# Mutating a minibinder against a Paenimyroides histidine kinase

The target was a histidine kinase from Paenimyroides, possibly a single domain of the full protein.

Target sequence: MHLAHIAFPENHYKLNIQIDDYSLANTSIEFRSELIRVIQEAFTNIIKHAKASQVDLWIYREIGKLCVVIKDNGKGMASGSKQNTMGIGNMKARLKKFEADFVLNSDDTGVEITISIPENTIKRNHETADL

The site was a largely hydrophobic surface where a target helix, bearing I36, I39, F43 and I47, met strands bearing L15, I17 and I19. Target R32 and R124 added positive charge at one end. The 94-residue minibinder engaged this surface mainly through its second helix.

Starting sequence: MFHRPSKRLEKILTIIKKILKILLKFLEKIFKKLAKSPKNTGGESQIKILAKLMVILIALKIQIHFIESDLPYFKKKNKKKKKKKKKKKKKKKQ

A model of the two together, with the target as the first chain:
């Protein structure tokens, strides 16, 4: 298990990254590129609007699925100005070809995004690996 | 004559991983320096820069993990070949 912790001084942000062993193995280059963009956009949105002191990223496998959880401990949007909706739309579009499912939980204690992606849509193509 | 894409790919991935780890270390140093001098900006400009660096650091960590997830497959395959070769060599010497 690889657990990566980046501690930032003076309580601006604590970033906890946990990527379970082999959870990203046998994934296509196309998927890897899109996943990184989605994660970067999610964190950028959290930093822009949440007064969070801690942000968590967890990547793991379940049966038949790759799961990505992005969570912050900031204030959720108290009223419905729906900035989470704008960021999630772009993320959904990027991962639509991989049949990703997005679950958003938001309240005044934070925001949690859970992304579930079927394994069969993200597998590496073996033909190019031998060349 | 020597077409070993999996061995060449293993070497390339190992080099890329080393480079990315060096870059990660360098950016972490920059982040720590910026975090130590936050005083007179009121916090907002400095926080935005630190946030951008944090996003880059996250991306680098994920990329390194992609490589680390791929390397055991190639190392396992090459290790079996090396072990078999070493066993033949030892037998020949004795």
């Amino acid at each position: 298990m690889h657990l990566a912790h980046i501690a930032f001084p003076e309580n601006h942000y604590k970033l906890n990254i946990q990527i379970d062993d082999y959870s990203l193995a046998n994934t296509s280059i196309e998927f890897r590129s899109e996943l990184i963009r989605v994660i970067q956009e999610a964190f950028t949105n959290i930093i822009k609007h949440a007064k969070a002191s801690q942000v968590d990223l967890w990547i793991y496998r379940e049966i038949g699925k790759l799961c990505v959880v992005i969570k912050d401990n900031g204030k959720g949007m108290a009223s419905g100005s729906k900035q989470n909706t704008m960021g999630i739309g772009n993320m959904k579009a990027r991962l639509k070809k991989f049949e990703a499912d997005f679950v958003l939980n938001s309240d005044d204690t934070g925001v949690e995004i859970t992304i579930s992606i079927p394994e069969n849509t993200i597998k590496r193509n073996h033909e190019t690996a031998d060349l | 004559m020597f077409h070993r894409p999996s061995k060449r790919l293993e070497k390339i991935l190992t080099i890329i991983k080393k480079i990315l780890k060096i870059l990660l270390k360098f950016l972490e140093k920059i982040f720590k320096k910026l975090a130590k001098s936050p005083k007179n900006t009121g916090g907002e400009s400095q926080i935005k820069i630190l946030a951008k660096l944090m996003v880059i650091l996250i991306a680098l960590k994920i990329q390194i993990h992609f490589i680390e997830s791929d390397l055991p497959y190639f190392k396992k395959k090459n290790k079996k070949k090396k072990k078999k070769k070493k066993k033949k060599k030892k037998k020949k010497k004795q």

All structures were modelled, and every binding outcome was a prediction drawn from a computed interface, not a measurement. Each variant was built on the best design so far, the incumbent, and compared with it. Mutations always refer to the binder.

## 1. F66→S + P72→A

F66→S + P72→A ranked lower than the starting design. In helix 2, F66 had rested against target L24, R32 and I36, while P72 had no stable partner. Trading an aromatic ring for a small polar group may have cost hydrophobic contact, but the variant could not be placed reliably, so the cause remained uncertain.

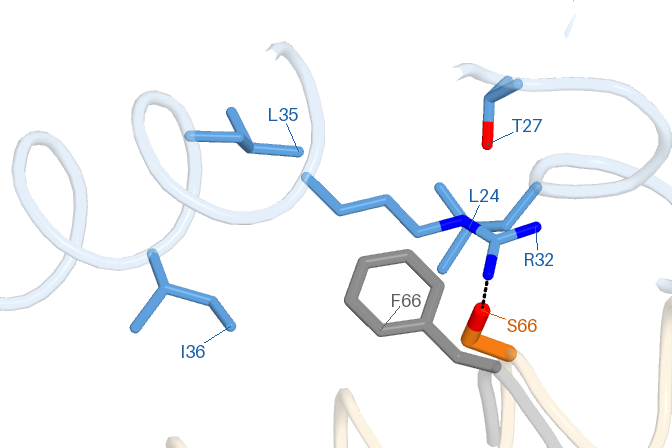
F66→S near target L24, R32 and I36, with the old side chain gray, the new one orange and target residues blue. These views use one predicted model apiece and draw its polar contacts as dashes; a bond that most other predictions lack is treated as absent in the text.

## 2. I58→Y + F74→Y

Predicted affinity fell with I58→Y + F74→Y. I58 had sat among target L15, I17 and F43, whereas F74 made no lasting contact. A bulky tyrosine may have crowded the hydrophobic patch, though no dependable binding geometry emerged to confirm this.

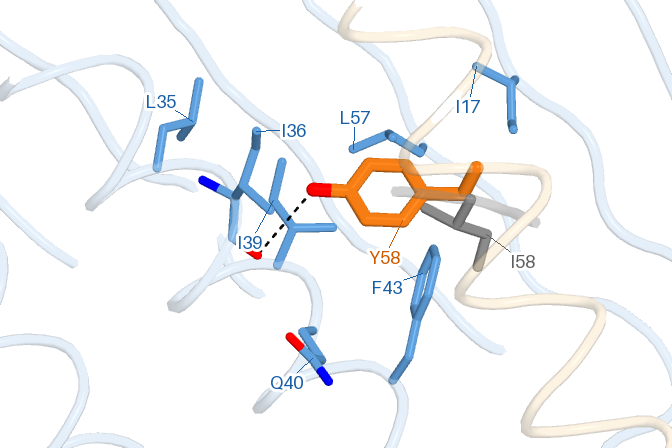
I58→Y beside target I17, I39 and F43.

## 3. V55→N + I58→V

V55→N + I58→V was expected to enhance affinity and became the incumbent. V55 had lain against target Q40 and F43. In a shifted pose, N55 still leaned on target Q40, hydrogen-bonded to it through the binder backbone, and formed another hydrogen bond with target T44. V58 kept target I17 and F43 while exchanging L15 for I39.

An amide plausibly suited the target helix's polar edge, and valine the hydrophobic patch beside it, but neither mutation was tested alone.

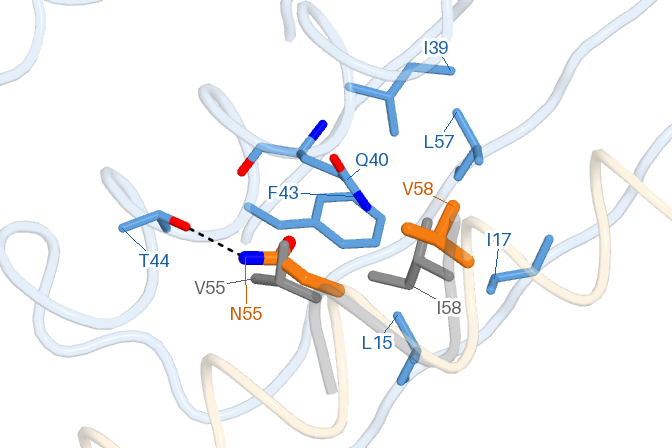
V55→N + I58→V among target I17, I39, Q40, F43 and T44.

## 4. A51→E

With A51→E, the modelled interface deteriorated. The alanine in helix 2 had touched target I47, but glutamate lay against target T44 instead. The binder moved, and V58 lost target I17. A longer, charged side chain probably fitted poorly where a methyl group had allowed close approach.

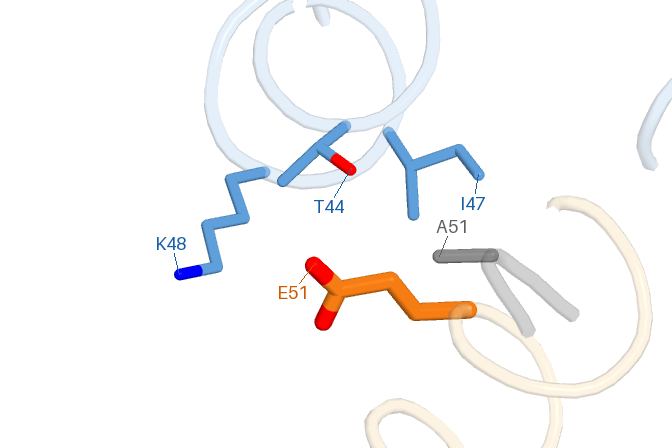
A51→E near target T44, I47 and K48.

## 5. M54→I + F66→M

M54→I + F66→M was predicted to be harmful. Position 54 kept target L15 and I47 but swapped target V55 for F43, while M66 held target L24 and R32 without reaching I36. The binder shifted, gaining contacts with target I6, D20 and D21, and V58 again lost target I17. Isoleucine, which branches near the backbone, may have lacked methionine's flexible reach, although either mutation could have been responsible.

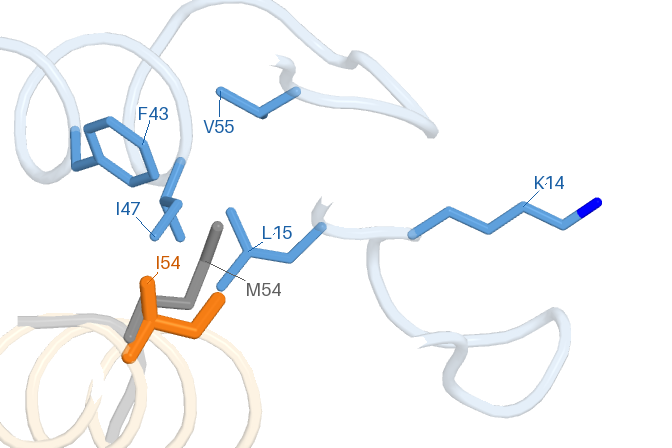
M54→I among target L15, F43, I47 and V55.

## 6. D70→A + K92→I

Predicted affinity dropped for D70→A + K92→I. D70 had formed salt bridges with target R32 and R124, whereas alanine merely grazed target L131. The pose changed, with H65 gaining target L24 and F66 losing target I36. Since position 92 had no persistent contact in either form, removing the acid beside two arginines was the likelier cause.

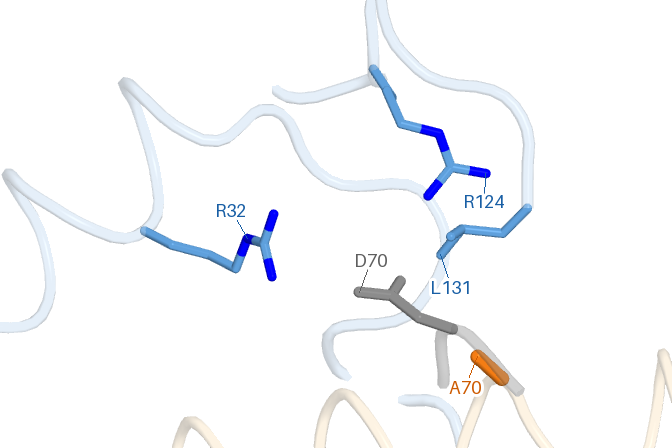
D70→A near target R32, R124 and L131.

## 7. F2→H + K39→E

F2→H + K39→E was predicted to be harmless, though no improvement, and the incumbent stayed. Both positions lay in binder loops. F2 had rested on target L131 and K39 had brushed target Y13, but neither replacement held a contact. The binder shifted and H65 picked up target L24. The loop contacts seemed dispensable.

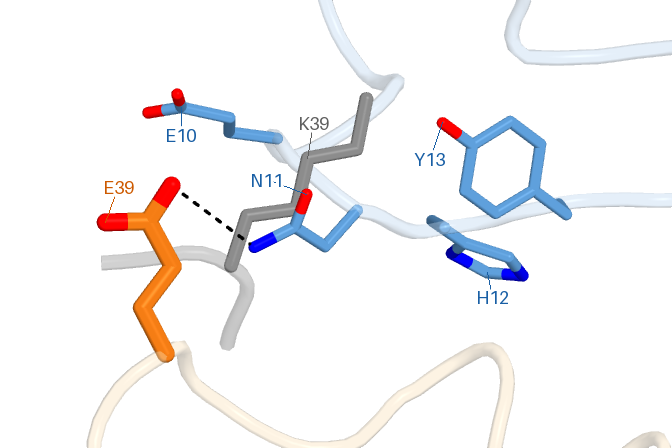
K39→E beside target E10, N11, H12 and Y13.

## 8. K36→L + I62→T

Predicted affinity fell sharply with K36→L + I62→T. K36, in helix 1, had only skimmed target F8, N11 and H12, while I62 had pressed against target I36. A smaller side chain with a hydroxyl group probably suited that hydrophobic spot badly. However, the variant had no trustworthy pose, and a role for K36→L could not be excluded.

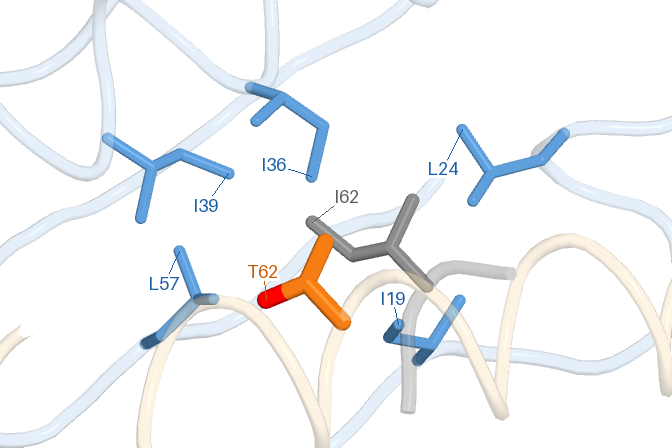
I62→T among target I19, L24, I36 and I39.

## 9. I47→V

I47→V left predicted affinity essentially unchanged and was not kept. Both side chains, in helix 2, made only glancing contact with the target's Y13 and I47, so the extra carbon apparently contributed little.

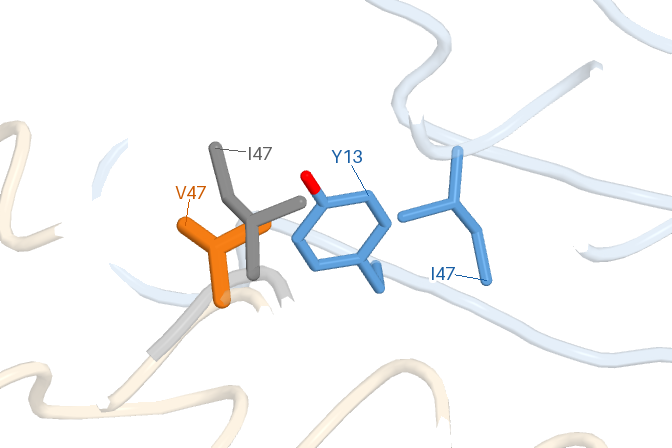
Binder I47→V beside target Y13 and I47.

## 10. S69→G

S69→G ranked higher and became the incumbent. The serine in helix 2 had lain against target A25, while glycine only lightly touched target Y22 and A25. The contacts did not explain the gain. Removing the side chain may have eased crowding against this target loop.

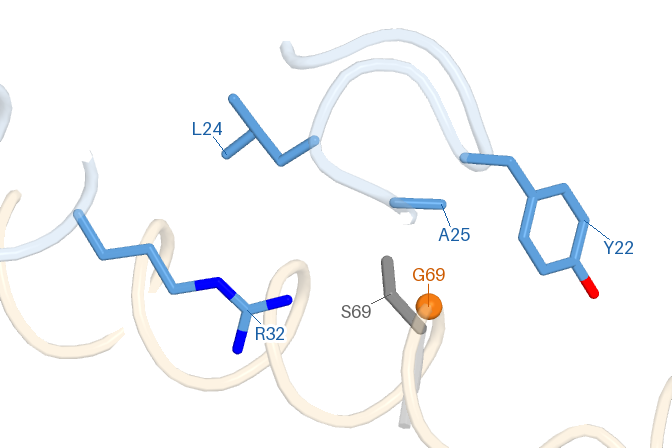
S69→G near target Y22, L24 and A25.

## 11. M1→Q + F66→L

M1→Q + F66→L was expected to reduce affinity greatly. Position 1 had no regular partner before or after. L66 retained target L24 and R32 but not I36, and binder Q63 also lost target I36. This pointed to position 66, although the size of the drop was hard to explain from such modest contact changes.

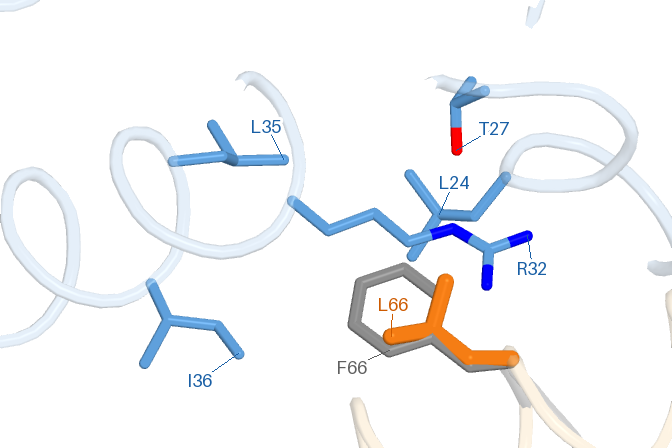
F66→L near target L24, R32 and I36.

## 12. M54→I + F66→A

The modelled interface deteriorated under M54→I + F66→A. I54 again exchanged target V55 for F43, and A66 kept only target R32. As the binder moved, its L24, L27 and F31 gained contacts around target I6 and F8. Meanwhile, binder L57, V58 and Q63 lost target L15, I17 and I36, respectively. The new contacts apparently failed to offset the losses along helix 2.

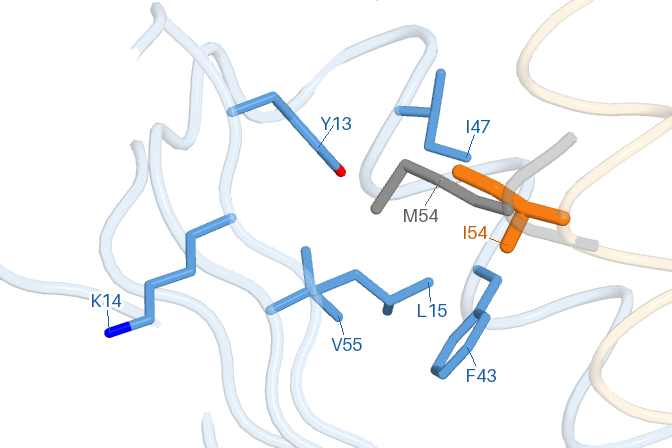
M54→I beside target L15, F43, I47 and V55.

## 13. L57→R

L57→R was predicted to be harmful. Leucine had packed against L15 on a target strand, but arginine found no stable partner. The pose shifted and binder L50 lost target Y13. A charged side chain was probably a poor match for this nonpolar surface.

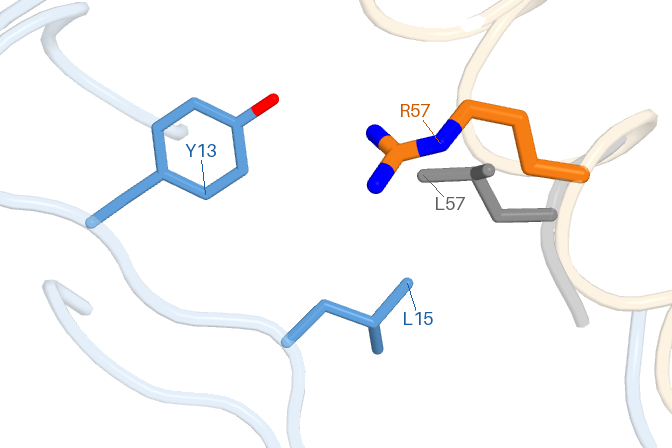
L57→R near target Y13 and L15.

## 14. N55→F + F66→Y

N55→F + F66→Y ranked far lower. Phenylalanine could not reproduce the side-chain hydrogen bonding of N55 near target Q40 and T44, and tyrosine added a hydroxyl to the ring that had met target L24, R32 and I36. Either might have disrupted the fit, but the binder's placement was too uncertain to tell.

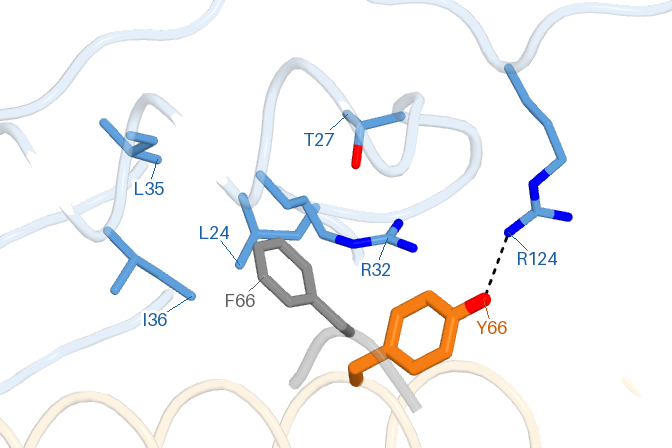
F66→Y near target L24, R32, I36 and R124.

## 15. F66→L + E68→I

Predicted affinity fell steeply with F66→L + E68→I. E68 had sat near the like-charged target D21, and isoleucine replaced that repulsion with packing against target Y22. However, the binder shifted, and both L66 and Q63 lacked contact with target I36, as in variant 11. Two large losses with different partner mutations suggested that leucine suited position 66 poorly.

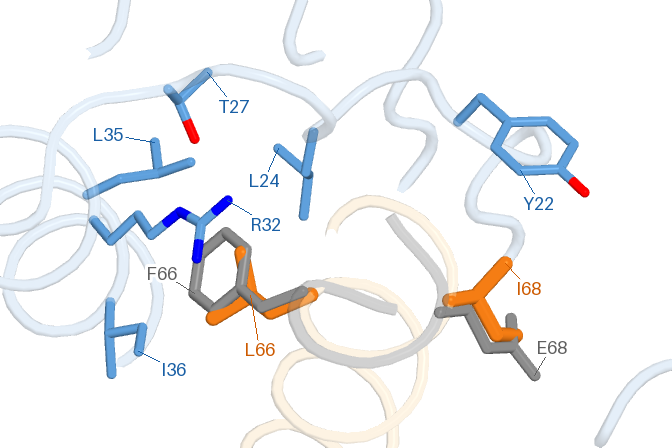
F66→L + E68→I near target Y22, L24, R32 and I36.

## 16. L57→M + F66→A

The modelled interface improved with L57→M + F66→A, and both mutations were carried forward. M57 only brushed target L15, and A66 kept just target R32. Q63 lost target I36, and D70 lost its salt bridge to target R32. In return, A59 reached target I36, I62 reached target L24, and K61 hydrogen-bonded to the backbone of target I17.

Removing the ring may have let neighbouring residues take over its partners. Yet F66→A had ranked lower alongside M54→I in variant 12, so the result depended on the accompanying mutation, and the gain belonged to the pair.

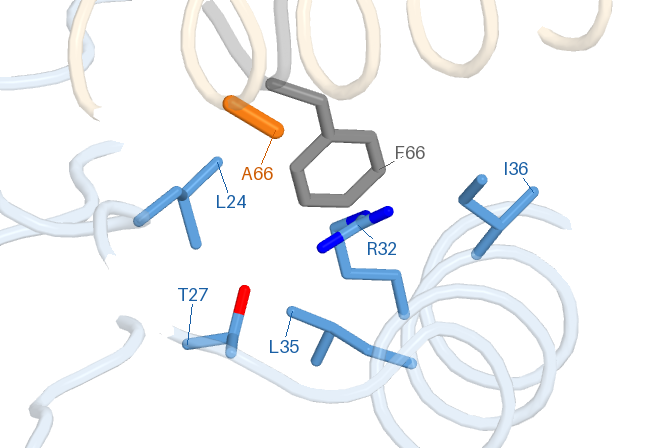
F66→A near target L24, R32 and I36.

## 17. M1→L + E68→Y

M1→L + E68→Y ranked lower. Position 1 remained without a steady partner, while Y68 packed against target Y22, which glutamate had hardly touched. The contacts offered no explanation for the decline. As in variant 15, added packing on target Y22 came without a predicted benefit.

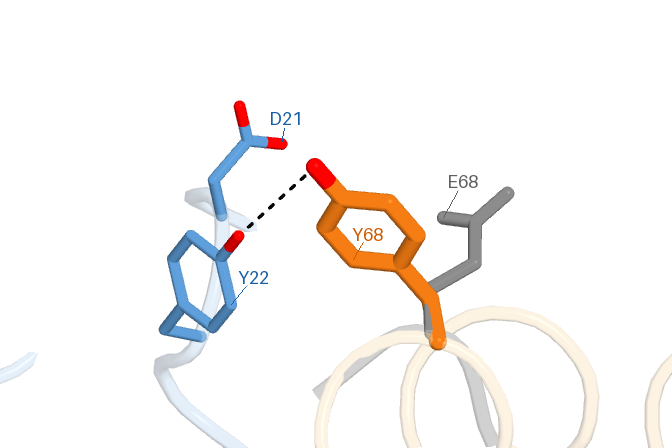
E68→Y beside target D21 and Y22.

## 18. I62→V

I62→V was expected to reduce affinity. Isoleucine had reached target L24, I36 and I59, whereas the shorter valine lost target I59. Binder D70 regained its salt bridge to target R32, but this did not compensate. Here the extra carbon probably helped fill a hydrophobic recess, consistent with the loss seen with threonine in variant 8.

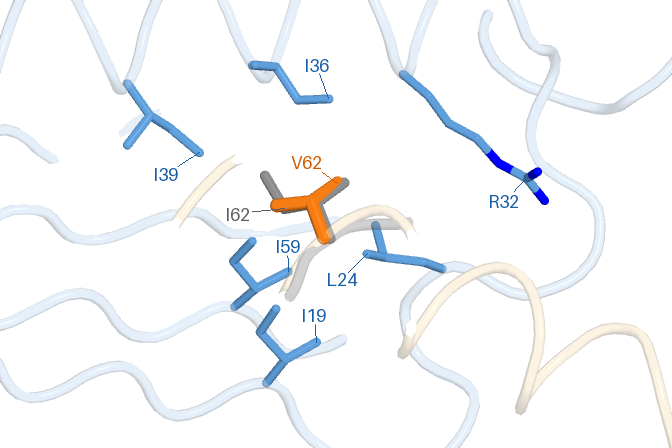
I62→V among target L24, I36 and I59.

## The final design

Variant 16 was the best overall, carrying V55→N + L57→M + I58→V + F66→A + S69→G. It ranked far higher than the start, and its interface was predicted with confidence.

Final sequence: MFHRPSKRLEKILTIIKKILKILLKFLEKIFKKLAKSPKNTGGESQIKILAKLMNIMVALKIQIHAIEGDLPYFKKKNKKKKKKKKKKKKKKKQ

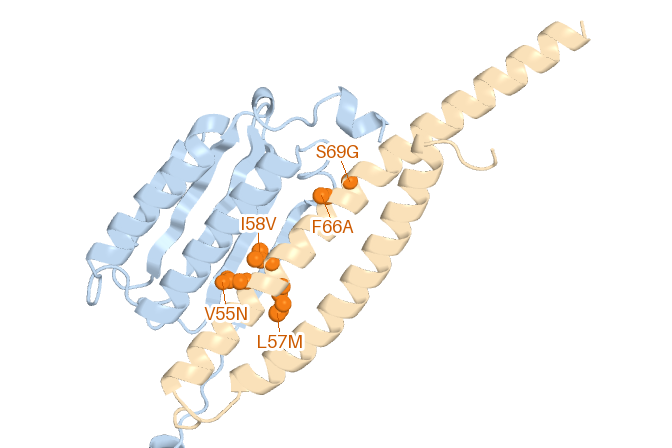
The final complex, with the target pale blue, the binder pale orange and side chains differing from the start as orange spheres.

## What this target wanted from a binder

The predictions favored a helix laid closely along the target's helix and strands. Its hydrophobic face comprised a small A51 against target I47, a flexible M54 reaching target L15, F43 and V55, a compact V58 against target I17, I39 and F43, and a full-length I62 spanning target L24, I36 and I59.

Polar residues were favored along the margins. Binder N55 hydrogen-bonded to target Q40 and T44, K61 and H65 bonded to the target backbone at I17 and I19, and D70 and K77 paired with target R124 and D130. Glycine was preferred to serine at binder position 69, and alanine at 66 was favored in combination with methionine at 57.

The predictions argued most directly against glutamate at binder position 51, arginine at 57 and a shorter side chain at 62. Paired mutations gave less certain warnings against isoleucine at 54, aromatic rings at 55 or 58, leucine at 66, hydrophobic replacements at 68 and removal of the acid at 70.